# Editing a minibinder against a Fur family regulator

The target is a Fur family transcriptional regulator from Cytophagales.

Target sequence: MNLEFVKNKVTQSGLKFTHQRMVIYNALYNAEEHPTAELVFDQIKLANPTVSLGTVYKTLDSFVQAGIIQKFMDQNGLMRFDAIVEAHSHLYCMESHEIRDYRNVELEKLLNEFIQSHPIAGFQVDEISVVFKGFKKPEIFN

Starting binder: SEAPFPPETLIAFLLAMLRGPRRARRRGGGRFSDEELAELKARLERAKTLEEQIRIMDEFQARR

Folding the sequences together gives this model.
Amino acid sequence: MNLEFVKNKVTQSGLKFTHQRMVIYNALYNAEEHPTAELVFDQIKLANPTVSLGTVYKTLDSFVQAGIIQKFMDQNGLMRFDAIVEAHSHLYCMESHEIRDYRNVELEKLLNEFIQSHPIAGFQVDEISVVFKGFKKPEIFN
Amino acid sequence: SEAPFPPETLIAFLLAMLRGPRRARRRGGGRFSDEELAELKARLERAKTLEEQIRIMDEFQARR
């Protein structure tokens, strides 16, 4: 992935590729977790005083529509965003609200095979994303 | 012919792309020397357009 790829995705969706949109993308990509729009805004607001939370929301949704990020709802009803350009699954810790990337090629194959053999009437599946909800095990136990 | 972007934002993007996703990042991977970063910054400052800046970024990414 390079900047030209991101720019082309944004412009192909009908959006102008601006410095402000790049600042928001960088904040998302560098986040340690799958941030909410509020966390992204908090990370950039001091250096970017003209950016509003509403602008961050609109920009992140525009990036989802352009296919360069994805969004999902956590168990608390908060919208989370992920700068991954490759399909994968997530582990959600119900206690800490931490989200970790999880990828298993066998799981991806199984899900695709299921959809192939059980097509959804009137609907084309482009992508499957799975969230495993649970709890982190203590790292010092066992 | 789009106007150039601030070099700091472009450098942050390049370094993030070279390191990979935030949770899978390699220690020290995708780093440039202080001399390489100074060269990158100077070239991005001299560039007249975003398109030229993108070409410069692609050159540096290809070094890695």

All structures and outcomes below are model predictions, and none has been tested by experiment.

## 1. Met17Phe

The Met17Phe variant showed essentially unchanged predicted binding and was not kept. Met17, in the binder's first helix, lay against the target's Met1 and Tyr29. In a shifted pose, the ring kept both and added Asn2, Leu3 and Tyr25. The site evidently had room for an aromatic group, but the extra contact brought no benefit.

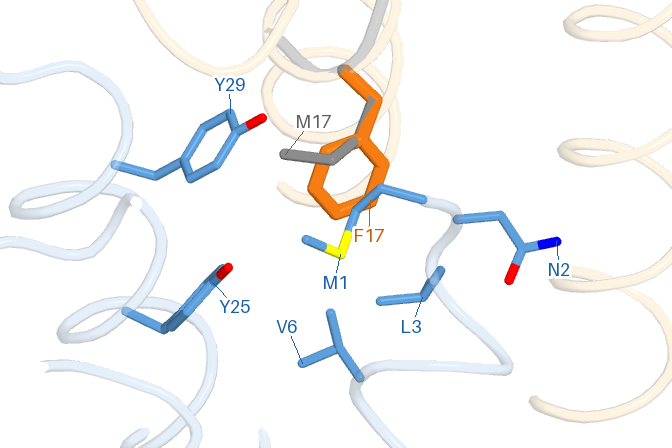
Met17Phe near the target's Met1, Leu3 and Tyr29, with the old side chain gray, the new one orange and target residues blue. In every panel, a dashed line is a polar contact in that particular model; the description keeps to bonds found in a majority of the models.

## 2. Arg25Lys/Asp58Val

Bottom line on Arg25Lys/Asp58Val: improved predicted binding, and a new baseline. Loop position 25 made no lasting target contact with either side chain. In the third helix, Asp58 had sat near the target's Glu4, like charge against like charge, whereas Val58 packed against Asn2. The pose shifted, bringing binder Pro21 onto the target's Val85 and binder Gln61 onto its Asn2. Relief of repulsion is the natural reading, although neither edit was tried alone.

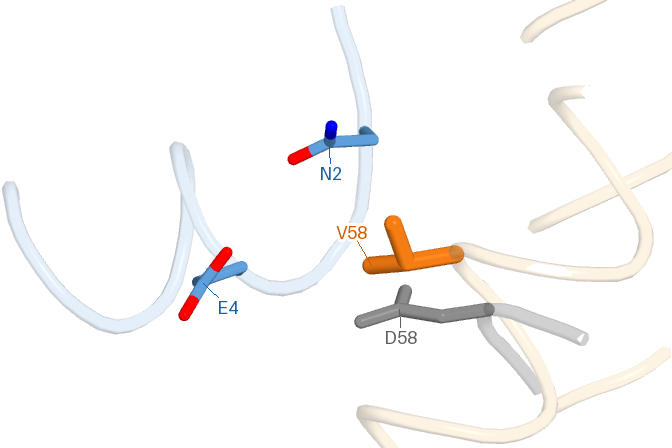
Asp58Val beside the target's Asn2 and Glu4.

## 3. Pro21Ile

Pro21Ile left the binder far weaker in the prediction, so the baseline stood. Pro21, in the loop after the first helix, had rested on the target's Tyr29 and Val85. The variant could not be placed with confidence. Isoleucine is also nonpolar, so what went missing may have been proline's compact shape or its restraint on the backbone.

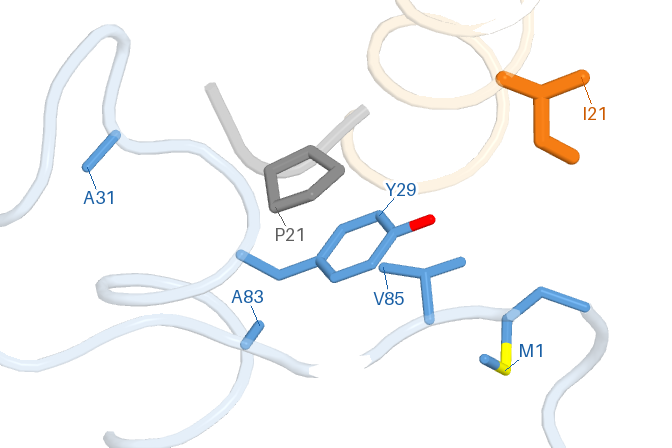
Pro21Ile laid onto the earlier pose, near the target's Tyr29, Ala83 and Val85.

## 4. Leu10Phe

For the Leu10Phe mutant, predicted binding was diminished, and the edit was dropped. Leu10, in the first helix, touched the target's Met22. Phenylalanine kept that contact and reached Leu3. Elsewhere, binder Ile54 gained the target's Phe17, while binder Pro21 lost Val85. The larger side chain may have disturbed how the binder sat.

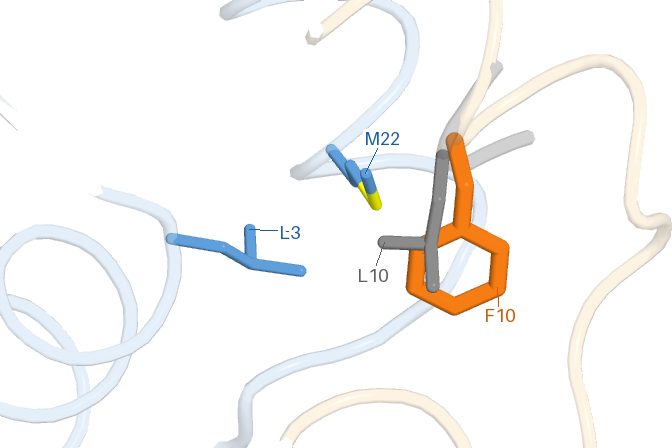
Leu10Phe with the target's Leu3 and Met22.

## 5. Thr9Gln/Phe13Leu

As a variant of the baseline, Thr9Gln/Phe13Leu was predicted to be a much weaker binder and was discarded. Thr9 had packed against the target's His19 and Met22, with a hydrogen bond to His19 and a backbone hydrogen bond to Asn26. A helical turn away, Phe13 had covered the target's Asn2, Leu3, Val6, Met22, Tyr25 and Asn26. No reliable pose emerged. Lengthening a short polar residue or losing the broad ring could each have been responsible.

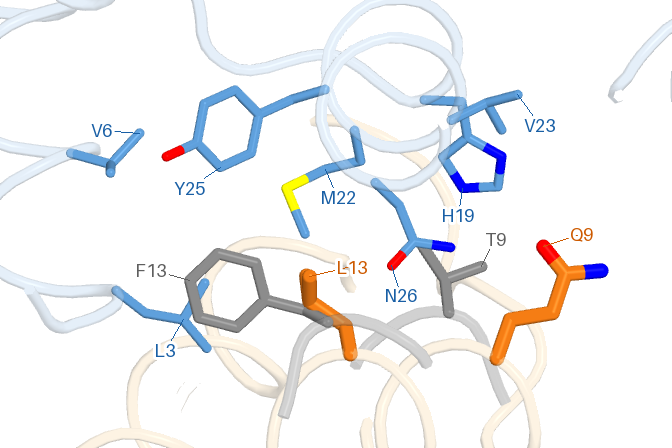
Thr9Gln/Phe13Leu among the target's Leu3, Val6, His19, Met22, Tyr25 and Asn26.

## 6. Phe13Met/Pro21Ser

The Phe13Met/Pro21Ser variant showed sharply reduced predicted binding and was set aside. It replaced the ring lying against the target's Leu3, Val6, Met22 and Tyr25 with a flexible chain, and the proline on Tyr29 and Val85 with a small polar residue. Both changes plausibly weakened nonpolar packing, but the pose was too uncertain to interpret, and their effects could not be separated here.

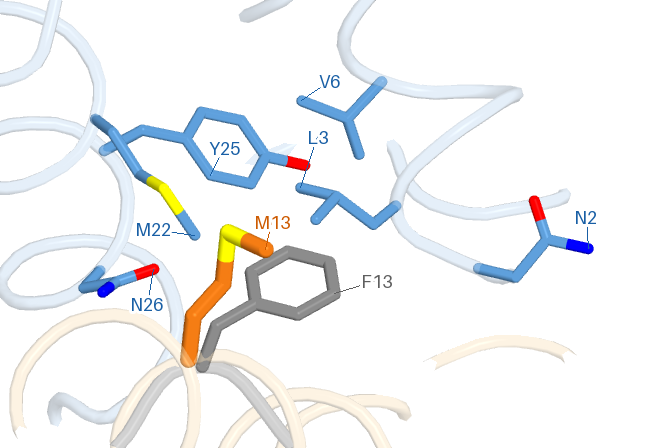
Phe13Met laid onto the earlier pose, near the target's Leu3, Val6, Met22 and Tyr25.

## 7. Phe5Thr

Bottom line on Phe5Thr: much poorer predicted binding, so Phe5 stayed. From the binder's N-terminal loop, its ring had spanned the target's Phe17, Thr18, His19 and Met22. With threonine there was no trustworthy pose. A short, partly polar side chain probably could not cover this patch of aromatic and sulfur-containing groups.

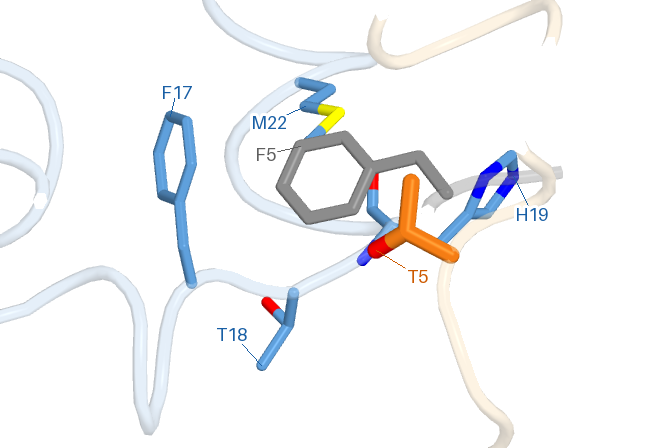
Phe5Thr with the target's Phe17, Thr18, His19 and Met22.

## 8. Ala16Leu

Ala16Leu left the binder weaker in the model and was not adopted. Ala16, in the first helix, had set its methyl group against the target's Tyr29. The leucine variant had no well-defined placement. Alanine lets a helix approach its partner closely, and the larger side chain may have prevented that.

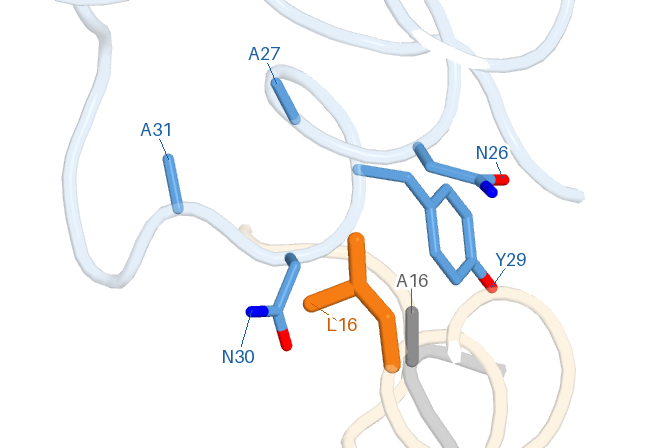
Ala16Leu laid onto the earlier pose, near the target's Asn26, Tyr29 and Asn30.

## 9. Phe13Tyr

With Phe13Tyr, predicted binding was diminished, and the baseline kept its phenylalanine. Tyrosine retained the target's Leu3, Met22 and Tyr25, added Tyr29 and hydrogen-bonded to the Met1 backbone, but gave up Asn2, Val6 and Asn26. Binder Arg22 gained a hydrogen bond to the target's His34, while binder Leu10, Pro21 and Ile54 lost Met22, Val85 and Lys7, respectively. Accommodating the hydroxyl seems to have cost more in packing than the new bonds returned.

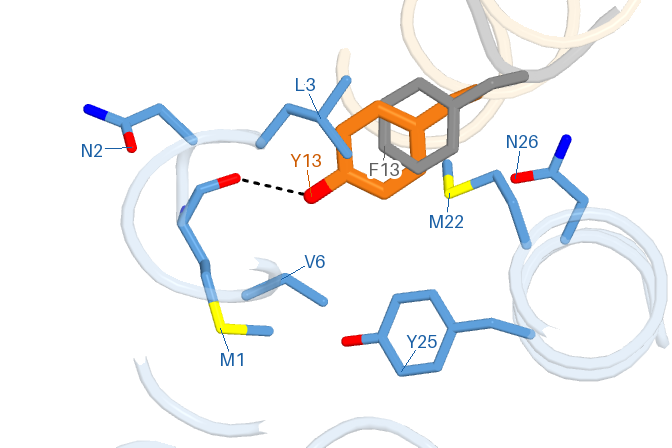
Phe13Tyr with the target's Met1, Leu3, Val6, Met22 and Tyr25.

## 10. Met17Gly/Leu50Pro

Relative to the baseline, Met17Gly/Leu50Pro was a far weaker binder in the prediction and went no further. Met17 had contacted the target's Met1 and Tyr29, and Leu50, in the third helix, its Lys7 and Phe17. The variant could not be docked convincingly. Glycine and proline both tend to destabilize helices, so either edit might have harmed the fold as well as the packing.

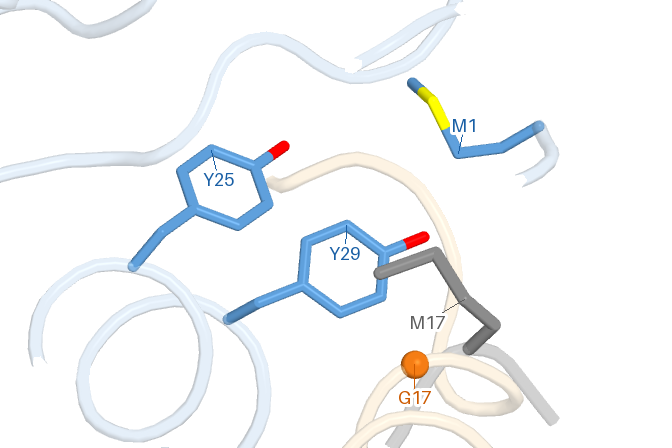
Met17Gly laid onto the earlier pose, near the target's Met1, Tyr25 and Tyr29.

## 11. Arg22Asn/Val58Phe

The Arg22Asn/Val58Phe variant showed reduced predicted binding and was rejected. In the loop, Arg22 had lain along the target's Glu33 and His34, with a salt bridge to Asp82 and a hydrogen bond to the Ala83 backbone. Val58 had touched the target's Asn2. Neither replacement held a steady contact. The pose also moved, taking binder Met57 off the target's Leu3 and binder Gln61 off Met1 and Asn2. Asparagine lacks arginine's reach and charge, but the bulkier residue at 58 may have contributed too.

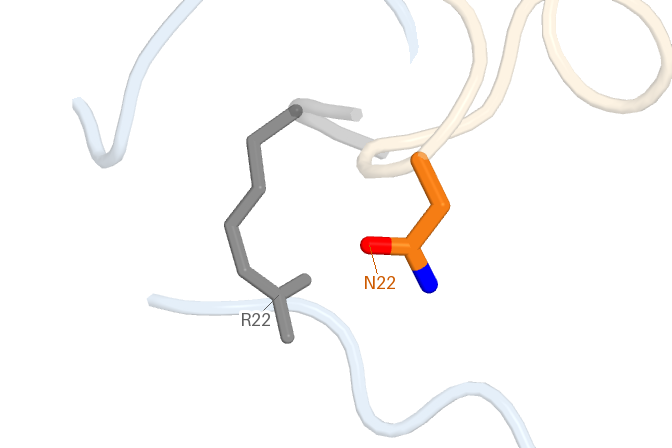
Arg22Asn with the old binder laid onto the new pose, where no target residue is close enough to be drawn.

## 12. Ala16Phe

Bottom line on Ala16Phe: far poorer predicted binding, and no change of baseline. The methyl group facing the target's Tyr29 became a full ring, and again no dependable pose was found. Stacking on a tyrosine takes room. Since leucine hurt and phenylalanine hurt more, space here was probably tight.

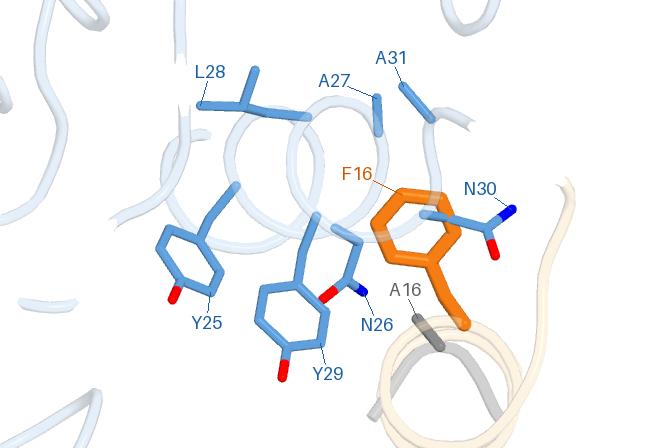
Ala16Phe laid onto the earlier pose, near the target's Tyr25, Asn26, Tyr29 and Asn30.

## 13. Phe5Ile

Phe5Ile left the binder weaker, as modelled, and was not retained. Isoleucine still touched the target's Phe17, Thr18, His19 and Met22, but binder Pro21 lost the target's Val85, and binder Gln61 lost Met1 and Asn2. The penalty was milder than with threonine, suggesting that nonpolar bulk did part of the job and a flat ring did it better.

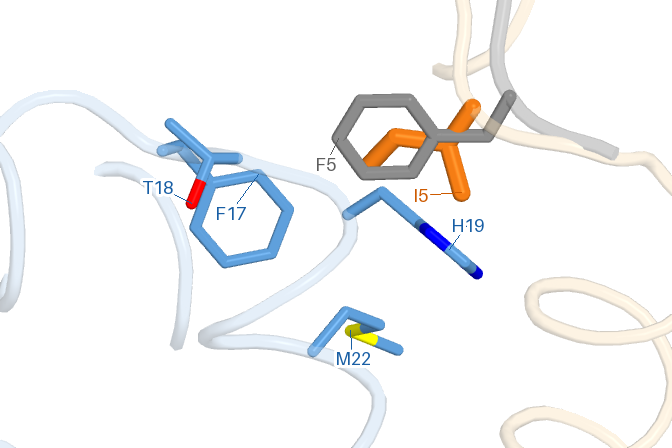
Phe5Ile with the target's Phe17, Thr18, His19 and Met22.

## 14. Pro6Asn

In the Pro6Asn mutant, predicted binding was greatly diminished, so the proline remained. Pro6, in the N-terminal loop, had leaned on the target's His19, and the variant's position was unresolved. Proline can pack against an imidazole ring, and it may also have held neighboring Phe5 in place. A flexible, polar asparagine would do neither well.

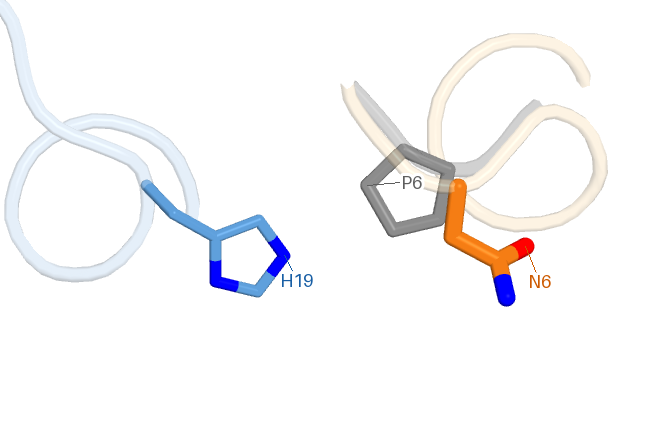
Pro6Asn beside the target's His19.

## 15. Met57Asn

As a variant of the baseline, Met57Asn was predicted to be a stronger binder, and it was carried forward. Position 57, in the third helix, packed against the target's Leu3 both before and after. The contacts do not explain why a shorter, polar side chain did better.

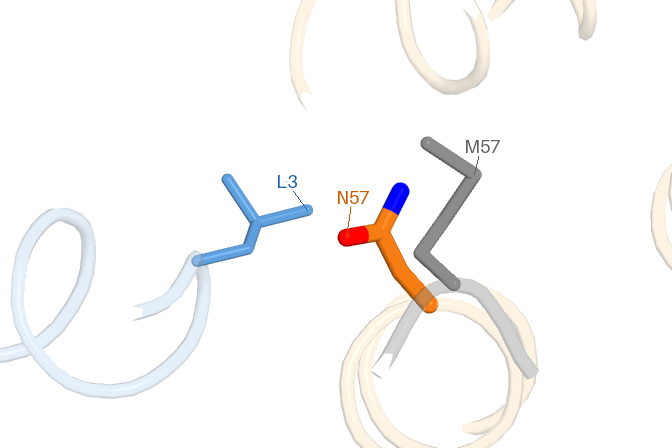
Met57Asn beside the target's Leu3.

## 16. Phe13Met

The Phe13Met variant, this time a single edit, showed greatly reduced predicted binding and was discarded. Methionine kept the target's Met22 and Tyr25 and touched Asn26, but let go of Asn2, Leu3 and Val6. Binder Met17 picked up Asn2 and Leu3, while binder Thr9 lost its backbone hydrogen bond to Asn26. The slimmer chain apparently could not bridge the two target helices as the ring had, which could also account for step 6.

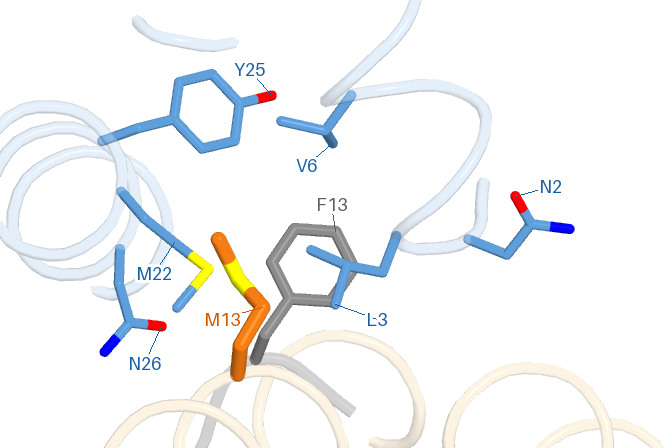
Phe13Met with the target's Asn2, Leu3, Val6, Met22, Tyr25 and Asn26.

## 17. Leu10Ser

Bottom line on Leu10Ser: much poorer predicted binding, so leucine stayed. Leu10 had packed against the target's Met22, and the serine variant yielded no credible pose. A small polar residue would leave that surface uncovered and might loosen the binder's own core. Together with step 4, this pointed to a need for a medium-sized nonpolar side chain.

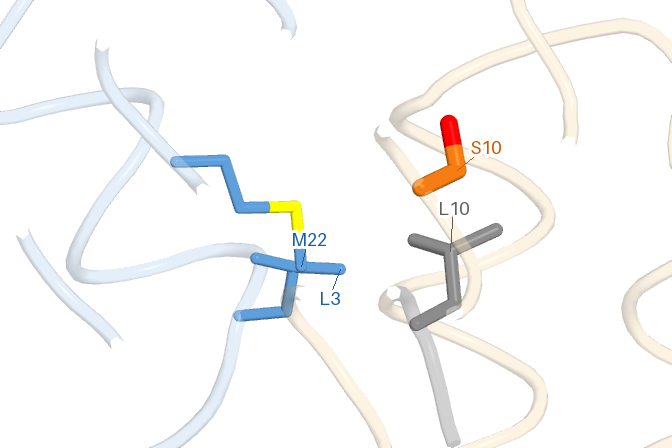
Leu10Ser laid onto the earlier pose, near the target's Leu3 and Met22.

## 18. Arg23Tyr

Arg23Tyr left the binder stronger in the prediction and became the baseline. Arg23, in the loop, had formed a salt bridge with the target's Asp101 in the starting design but by now had no stable partner. Tyrosine packed against the target's Glu33, His34, Pro35 and Asp82, hydrogen-bonded to Asp82 and the Ala83 backbone, and paired backbone to backbone with Ala31. Binder Arg19 and Arg22 also gained hydrogen bonds to the target's Tyr29 backbone. A rigid ring with a polar tip seems to have suited this site and anchored the loop.

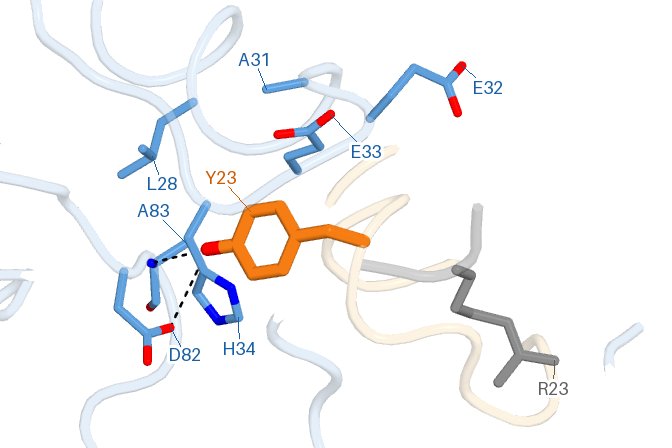
Arg23Tyr with the old binder laid onto the new pose, near the target's Ala31, Glu33, His34, Asp82 and Ala83.

## 19. Gly20Met

For Gly20Met, predicted binding was diminished, and the edit was dropped. Gly20, in the same loop, only grazed the target's Tyr29, whereas methionine packed against Tyr29 and Val85. However, the pose shifted: binder Arg19 lost its hydrogen bond to the Tyr29 backbone, and binder Pro21 lost Tyr29 and Ile84. The new side chain probably displaced its neighbors or restricted a turn that glycine allowed.

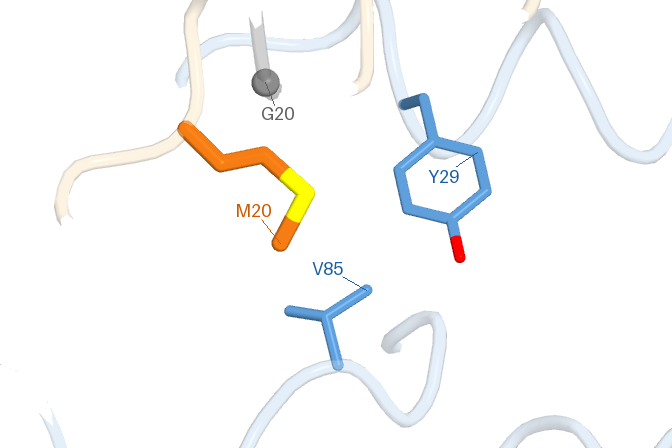
Gly20Met with the target's Tyr29 and Val85.

## The final design and what the target wants

The best design came from step 18 and carried Arg23Tyr/Arg25Lys/Met57Asn/Asp58Val. Its predicted binding was far better than the starting binder's, and its interface was modelled with confidence.

Final binder: SEAPFPPETLIAFLLAMLRGPRYAKRRGGGRFSDEELAELKARLERAKTLEEQIRINVEFQARR

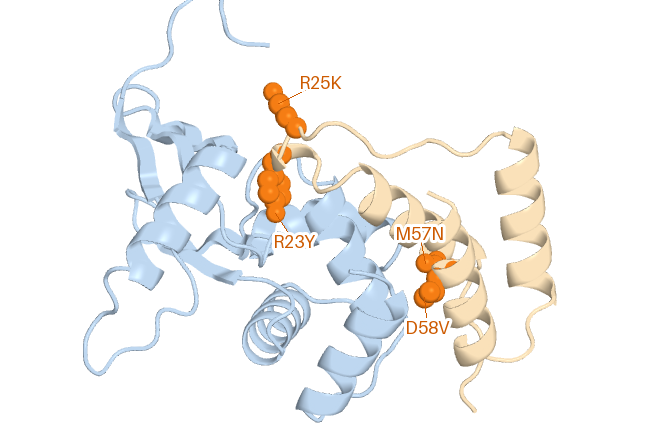
The final complex, with the target pale blue, the binder pale orange and side chains that differ from the start as orange spheres.

The predictions favored a closely fitted nonpolar surface on the binder's first helix and the loop before it. That meant phenylalanine at 13, across the target's Leu3, Val6, Met22 and Tyr25, and phenylalanine at 5, over Phe17, His19 and Met22. Around them, they favored proline at 6, leucine at 10 and a small alanine at 16, facing the target's Tyr29. Position 17 accepted methionine or phenylalanine. Binder Thr9 and Leu50 also made contacts, but were changed only alongside other residues.

In the following loop, the predictions favored glycine at 20, proline at 21 and tyrosine at 23, the last combining packing with hydrogen bonds around the target's Asp82. Binder Arg22 ended in a salt bridge with the target's Glu32. In the third helix, they favored asparagine at 57 and, less certainly, valine at 58 over an acid near the target's Glu4.

The changes to avoid, on these predictions, were replacing either key phenylalanine or either contacting proline, shrinking Leu10 to a polar residue, and adding bulk at 10, 16 or 20. New contacts at an edited position were a poor guide when existing ones were lost elsewhere.